Interviewer: The target is a pyrimidine/purine nucleoside phosphorylase from Halothiobacillus: MAITHNSYFDGAVQSLAFDFGNAGATVGVLAPGDHVFNLKARETMTVVAGKMFVTINDMAEFPAAAGTTFDAPEGCTLRMRCDVDTAYLCEFH

The starting binder is a nanobody: DVQLVESGGGVVQPGGSLRLSCVASGYTFSTLSMGWYRQAPGKEREKVAHITRRGGTDYADSAKGRFTISRDESKNTVYLQMNSLRPEDTAAYYCRAIAPFKYEDYWGQGTLVTVSS

Co-folded model of the target and the binder:
């Protein structure tokens, strides 16, 4: 699998996909803003640099600073809000 | 665009077997996760089996021990081997492809499986 580039929300979120685990992974960066993804597969997210505030479906928002890992279930709405550029690792399942 | 074409459905007696096939085209198959779903009359569509690009599998409780999902990279095809079929397995069976990095999924048109005496 070649390294591929993905761009979301007119460039506000960008990622590089690579071969990792069973279903692949991306490393990416969120520019400041509110970014909403509708998940088709379960994801494990790790914040690498910066900080985001995470809402899964209608649940309470929680903070995720660098070093935080969280799961987001298949089929959910994942909102990631950040006030500074925030880097992450996303593993797909 | 991704196209999924299912085949292998039919009428079979209880205890019988069928193998469903789904050929994917229009995308790099090795980057897709694939699944089989079913919908019986009057019921919601439900997951039956899922297989990741590297071959990790997951099954609904109703399918465990009886159904096997597999993939053949050389034919861009995912299979569902269904053994020990029961009348409650009667449904339209749908192939699903997930392109996780694009946040997209795709569905086939379905193939009908009927299990009856």
């Amino acid at each position: 699998m070649a390294i591929t580039h993905n761009s979301y929300f007119d460039g506000a979120v960008q990622s590089l996909a690579f071969d990792f685990g069973n279903a692949g992974a991306t490393v990416g960066v969120l520019a400041p803003g509110d970014h909403v993804f509708n998940l088709k597969a379960r994801e494990t997210m790790t914040v690498v640099a910066g900080k985001m505030f995470v809402t899964i479906n209608d649940m309470a928002e929680f903070p995720a600073a660098a070093g935080t890992t969280f799961d987001a279930p298949e089929g959910c709405t994942l909102r990631m809000r950040c006030d500074v550029d925030t880097a992450y690792l996303c593993e797909f399942h | 665009d991704v196209q999924l074409v299912e085949s292998g459905g039919g009428v079979v007696q209880p205890g019988g077997s069928l193998r469903l096939s789904c050929v994917a085209s229009g995308y790099t198959f090795s980057t897709l996760s694939m699944g089989w779903y079913r919908q019986a009359p009057g019921k919601e569509r439900e997951k039956v089996a899922h297989i990741t690009r590297r071959g990790g599998t997951d099954y609904a409780d109703s399918a465990k021990g009886r159904f096997t999902i597999s993939r053949d990279e050389s034919k861009n095809t995912v299979y569902l081997q269904m053994n020990s079929l029961r009348p409650e397995d009667t449904a339209a069976y749908y192939c699903r492809a997930i392109a996780p990095f694009k946040y997209e999924d795709y569905w086939g048109q379905g193939t009908l499986v009927t299990v009856s005496s």

Numbering is sequential along each chain. How does the nanobody sit?

Designer: All structures and outcomes here are computed, not measured. Its CDR3 lies against the target's strands, with Phe101 over Ala17, Thr26 and Phe92. The binder's Tyr103 meets the target's Tyr8, Phe37, Leu39 and Phe92, and hydrogen-bonds to Glu43. CDR2 touches the target's Asp19 to Ala23 stretch. Salt bridges join binder Arg53 and Arg54 to Asp19, Lys47 and Arg96 to Glu74, and Asp105 to Lys40.

Interviewer: Each candidate is compared with the template, the best design so far. Would the swap G56S be worth keeping?

Designer: Not especially; predicted binding barely changes. Serine gives CDR2 a contact with the target's Asn22 that glycine lacks, but the template stays.

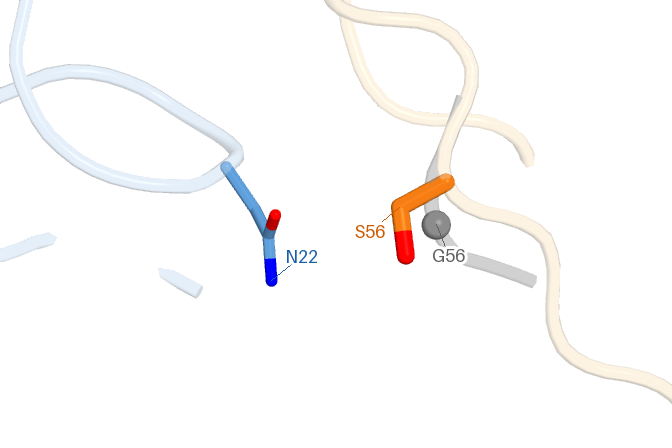
G56S beside Asn22, with the old side chain gray, the new one orange and target residues blue. The close-ups each come from a single predicted structure, whose polar contacts are dashed; the discussion ignores those that don't recur across predictions.

Interviewer: Is R54L+D58Y+F101Y a gain or a loss?

Designer: A predicted gain, and the new template. In CDR2, Leu54 gives up arginine's salt bridge but rests against the target's Asp19, Asn22 and Ala23, while Tyr58 finds no steady partner. Tyr101 touches fewer residues than phenylalanine did, keeping its backbone hydrogen bond to the target's Tyr8. No single swap can take the credit.

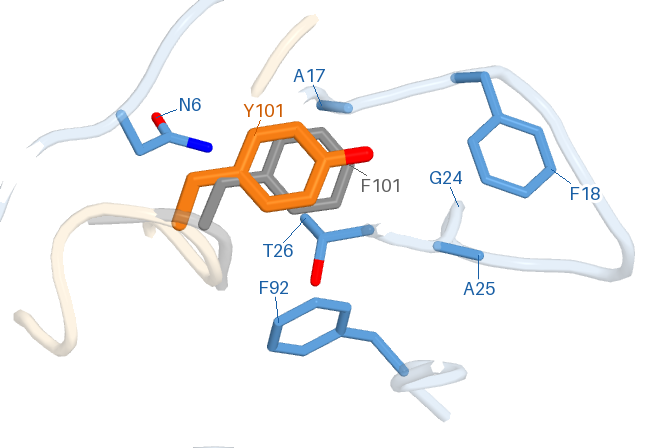
F101Y with target residues including Ala17, Thr26 and Phe92.

Interviewer: What does P100L do to affinity?

Designer: It raises predicted affinity, so it joins the template. Proline at this CDR3 position touches only the target's Phe92, whereas leucine also reaches Ala23. Fuller coverage of that nonpolar patch plausibly outweighs the loss of a backbone hydrogen bond between binder Leu54 and target Asn22.

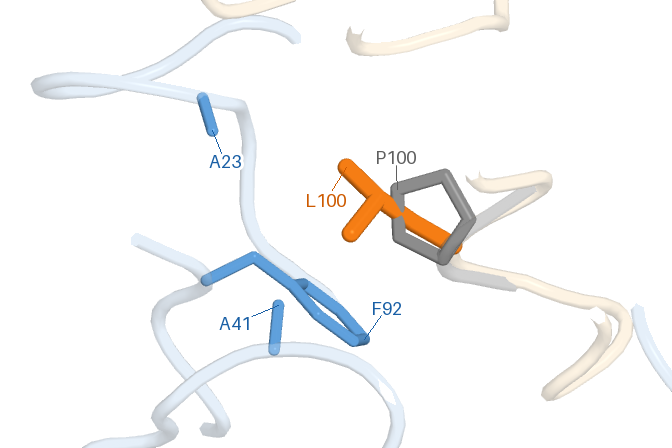
P100L with the target's Ala23, Ala41 and Phe92.

Interviewer: Would you expect L100E to help engagement?

Designer: No, it should hinder it. Glutamate keeps the target's Phe92 but loses Ala23, and a charge probably suits this greasy spot poorly. The binder's Leu54 regains its backbone bond, yet the template stays ahead.

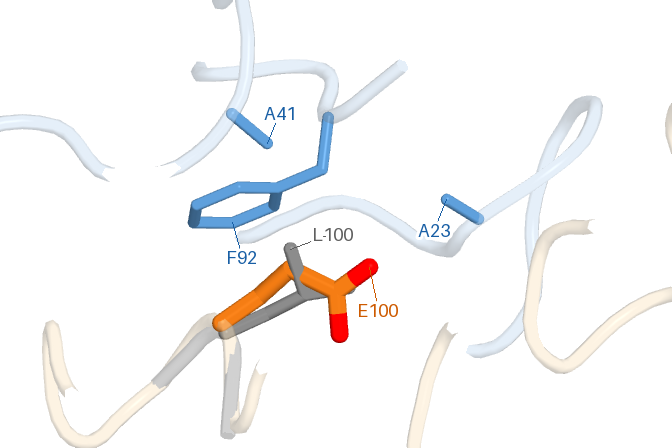
L100E with the target's Ala23, Ala41 and Phe92.

Interviewer: What is the expected outcome of L54Y+Y101F+Y103R?

Designer: Much diminished binding is predicted, with no reliable placement on the target. Arginine replaces the binder's Tyr103 ring with a charge amid largely hydrophobic neighbours. That is a plausible cause, but either other swap could contribute.

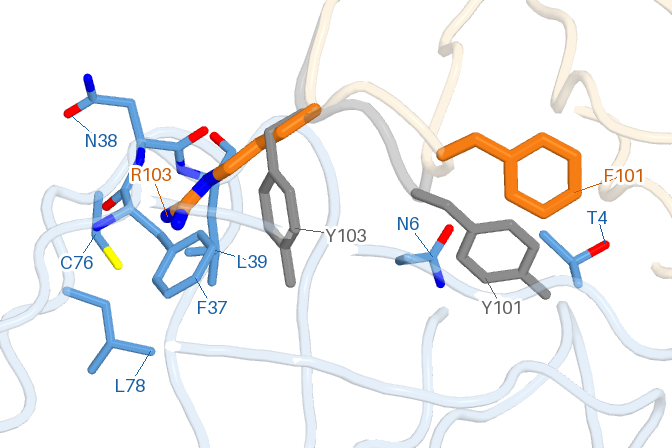
Y103R and Y101F overlaid on the template's pose, with the target's Asn6, Phe37 and Leu39.

Interviewer: Would H50Y+L54P+L100I be worth adopting?

Designer: No, predicted binding declines sharply. In CDR2, Tyr50 gains a hydrogen bond to the backbone of the target's His93, but Pro54 only grazes Gly21 and Asn22. The binder's Ile100 and Arg53 both lose the target's Ala23, so a looser hold on that stretch may be the cost.

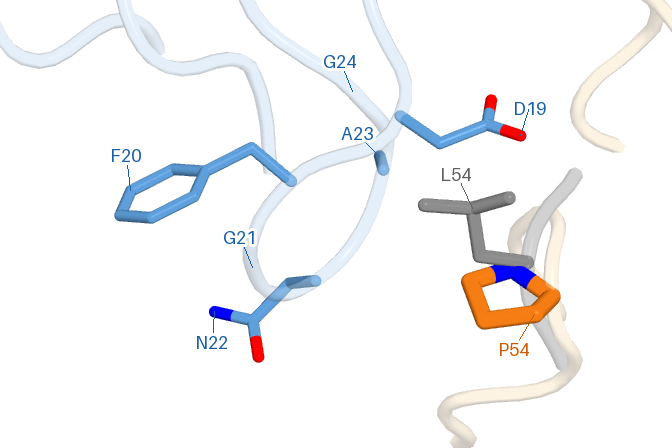
L54P beside the target's Asp19 to Gly24.

Interviewer: Is Y103K a gain or a loss?

Designer: A large predicted loss, leaving the binder's position uncertain. Lysine could in principle pair with the target's Glu43, but a flexible charged chain presumably cannot replace a ring among Tyr8, Phe37, Leu39 and Phe92.

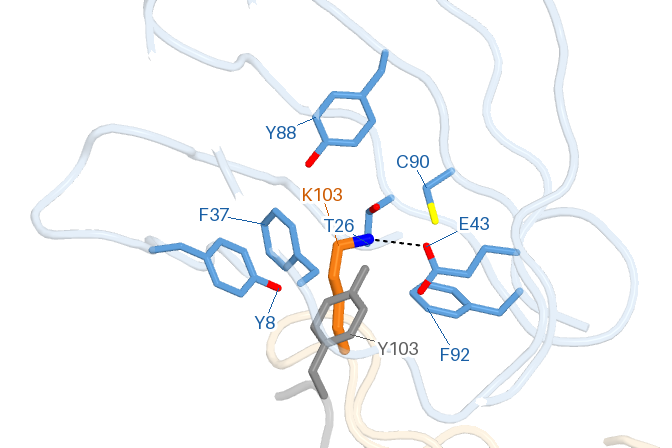
Y103K with target residues including Tyr8, Phe37, Glu43 and Phe92.

Interviewer: How does L54F+I98V+Y101D affect affinity?

Designer: Predicted affinity falls steeply, and no dependable arrangement emerges. The swaps enlarge the binder's residue 54, shorten CDR3's Ile98 beside the target's Lys40, and put a charge where a ring covered Ala17, Thr26 and Phe92. I suspect the last, though it is not isolated.

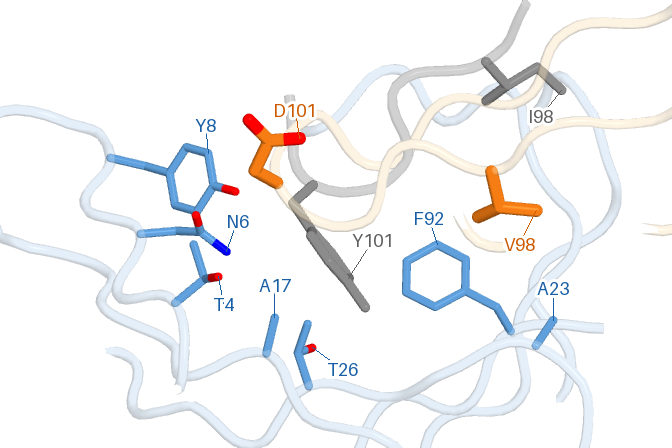
Y101D and I98V with target residues including Ala17, Thr26 and Phe92.

Interviewer: Should Y103W help the binder engage?

Designer: No, it should hinder it badly; the docking becomes uncertain. Aromatic character alone seems insufficient. Tryptophan is bulkier and lacks tyrosine's hydroxyl, the likely partner of the target's Glu43.

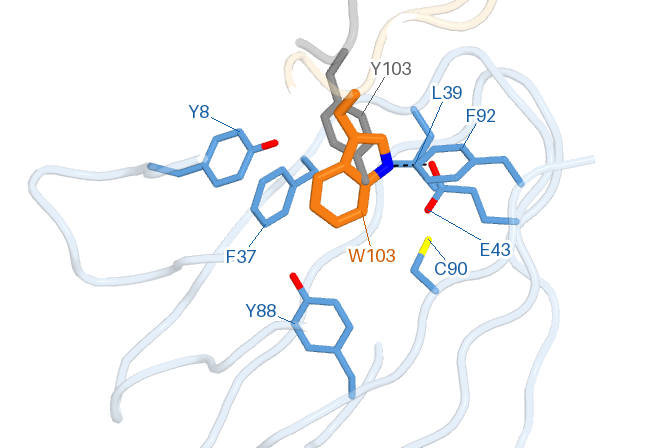
Y103W with target residues including Tyr8, Phe37, Leu39 and Glu43.

Interviewer: What outcome do you expect from D105W?

Designer: Probably far weaker binding, with no trustworthy pose predicted. This CDR3 aspartate pairs with the target's Lys40. Tryptophan removes the charge and adds bulk, and either could matter.

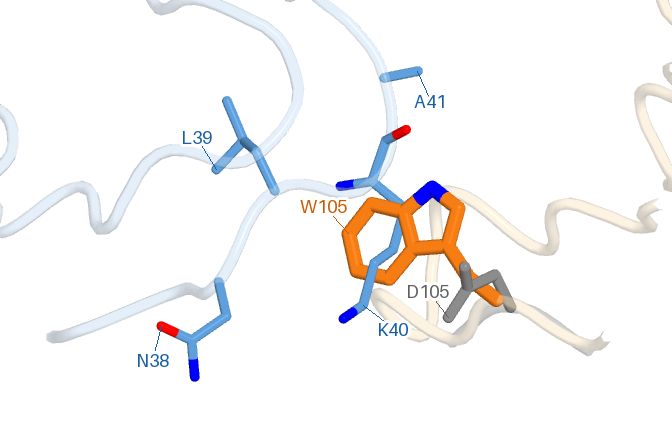
D105W overlaid on the template's pose, beside the target's Asn38 to Ala41.

Interviewer: Would T28P+G56S be worth keeping?

Designer: Yes, predicted binding improves, making this the template. Ser56 rests against the target's Asn22, which glycine only brushed, and the binder's Tyr101 picks up Asn6. Position 28 in CDR1 has no steady contact either way, though proline might stiffen that loop. G56S alone was neutral on the starting design, so the contacts do not settle which swap helps.

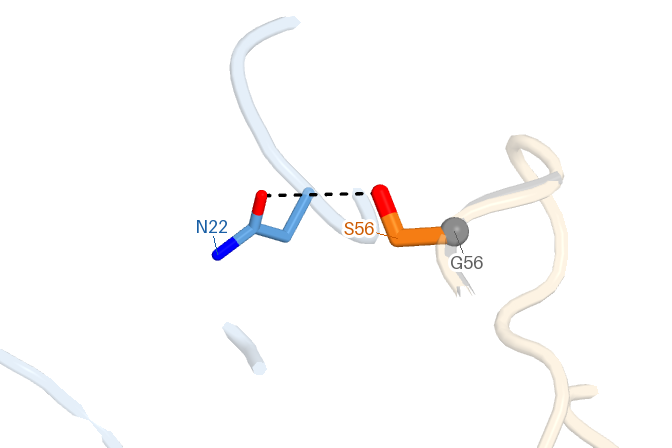
G56S beside the target's Asn22.

Interviewer: Is Y101F a gain or a loss?

Designer: A large predicted loss, without a reliable docking. Only a hydroxyl is removed from the ring touching the target's Asn6, Ala17, Thr26 and Phe92. The hydrogen bond to Tyr8 uses the binder's backbone, and the starting design docks with phenylalanine here, so the contacts do not explain this. The need for tyrosine may depend on the other swaps.

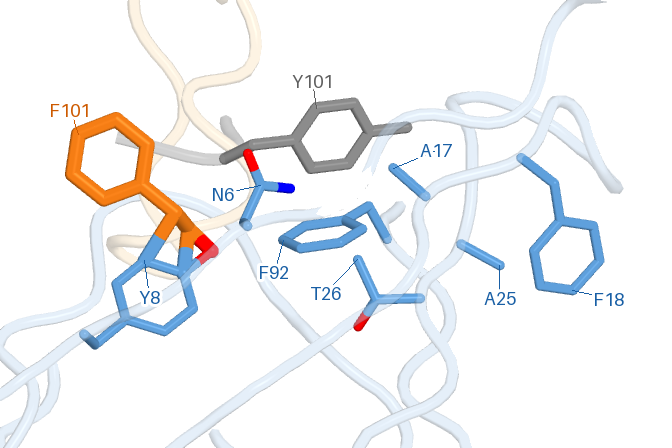
Y101F with target residues including Asn6, Tyr8, Thr26 and Phe92.

Interviewer: What does R53M+R96K+Y103F do to affinity?

Designer: It greatly lowers predicted affinity, and the placement becomes doubtful. Met53 cannot form a salt bridge with the target's Asp19, Lys96 changes the group facing Glu74, and Phe103 has no hydroxyl for Glu43. Any of these could contribute.

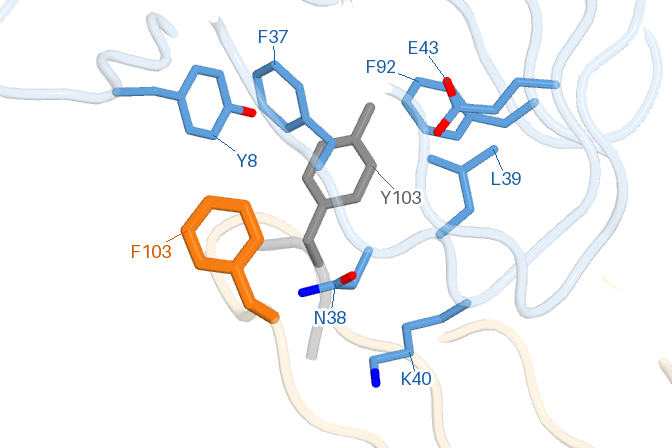
Y103F overlaid on the template's pose, with target residues including Phe37 and Glu43.

Interviewer: Would you expect T52H+Y103F to help?

Designer: No, engagement should suffer greatly, again with no settled pose. CDR2's small Thr52 hydrogen-bonds to the backbone of the target's Asn22, where histidine may crowd. Y103F is common to this candidate and the previous one, which casts suspicion on it without isolating it.

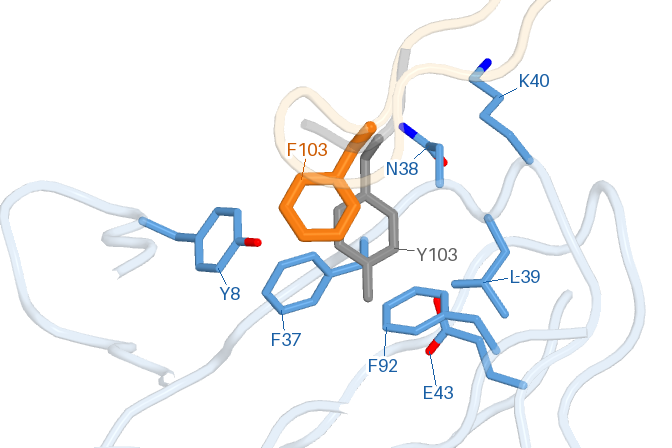
Y103F overlaid on the template's pose, with target residues including Tyr8, Leu39 and Glu43.

Interviewer: What is the expected outcome of I98M+L100M+Y101T?

Designer: Much weaker predicted binding, in a different pose. Met98 leaves the target's Lys40 for Ala23 and Phe92, Met100 moves onto Ala17 and Gly24, and Thr101 retains only Asn6. CDR3 seems to slide along, perhaps to fill the space the ring vacates.

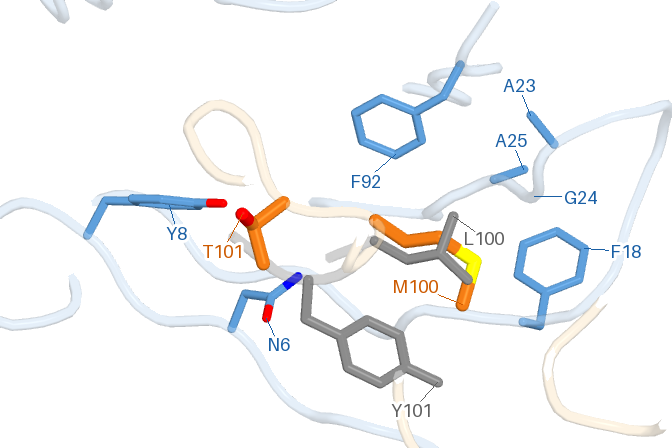
L100M and Y101T, with the old binder overlaid on the new pose, near the target's Asn6, Gly24 and Phe92.

Interviewer: Would L100F+E104V+D105E be worth adopting?

Designer: No, predicted binding declines sharply. Phe100 keeps leucine's contacts and adds the target's Ala41. Glu105 preserves the salt bridge to Lys40, which position 104 only skims before and after. The binder's His50 and Tyr58 even gain hydrogen bonds to the target's His93. The contacts do not account for the drop.

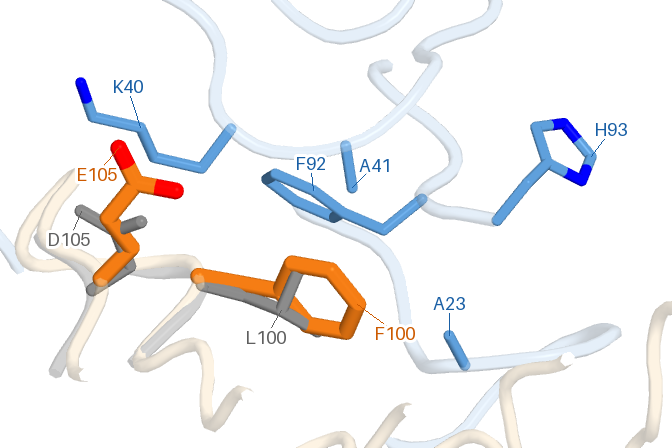
L100F and D105E with target residues including Ala23, Lys40 and Phe92.

Interviewer: Which design is best overall?

Designer: The template carrying T28P+R54L+G56S+D58Y+P100L+F101Y, predicted to bind far better than the start. Its interface is modelled with confidence, and its Tyr58 now hydrogen-bonds to the target's Asn22.

Its sequence is: DVQLVESGGGVVQPGGSLRLSCVASGYPFSTLSMGWYRQAPGKEREKVAHITRLGSTYYADSAKGRFTISRDESKNTVYLQMNSLRPEDTAAYYCRAIALYKYEDYWGQGTLVTVSS

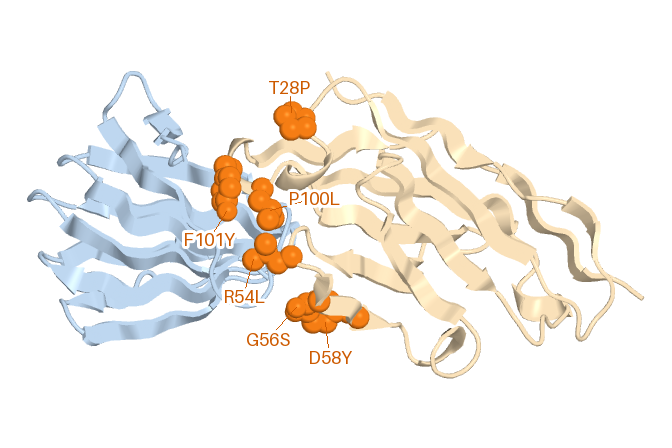
The final complex, target pale blue and binder pale orange, with side chains that differ from the start as orange spheres.

Interviewer: What does this target want from a binder?

Designer: The predictions favor a CDR3 that covers the surface around the target's Phe92, with leucine at binder position 100 and tyrosines at 101 and 103. Tyr103 offers both a ring for the hydrophobic cluster and a hydrogen bond to the target's Glu43. Beside them, the best design keeps Ile98 and Asp105 against the target's Lys40.

Its CDR2 holds the Asp19 to Ala23 stretch through Thr52, Arg53, Leu54, Ser56 and Tyr58, while its Lys47 and Arg96 pair with the target's Glu74. The separate value of these residues is less certain.

The predictions argue against glutamate at 100, phenylalanine at 101 in the improved design, lysine or tryptophan at 103, and tryptophan at 105. They favor side chains that fit their patch, since extra contacts alone do not ensure better predicted binding.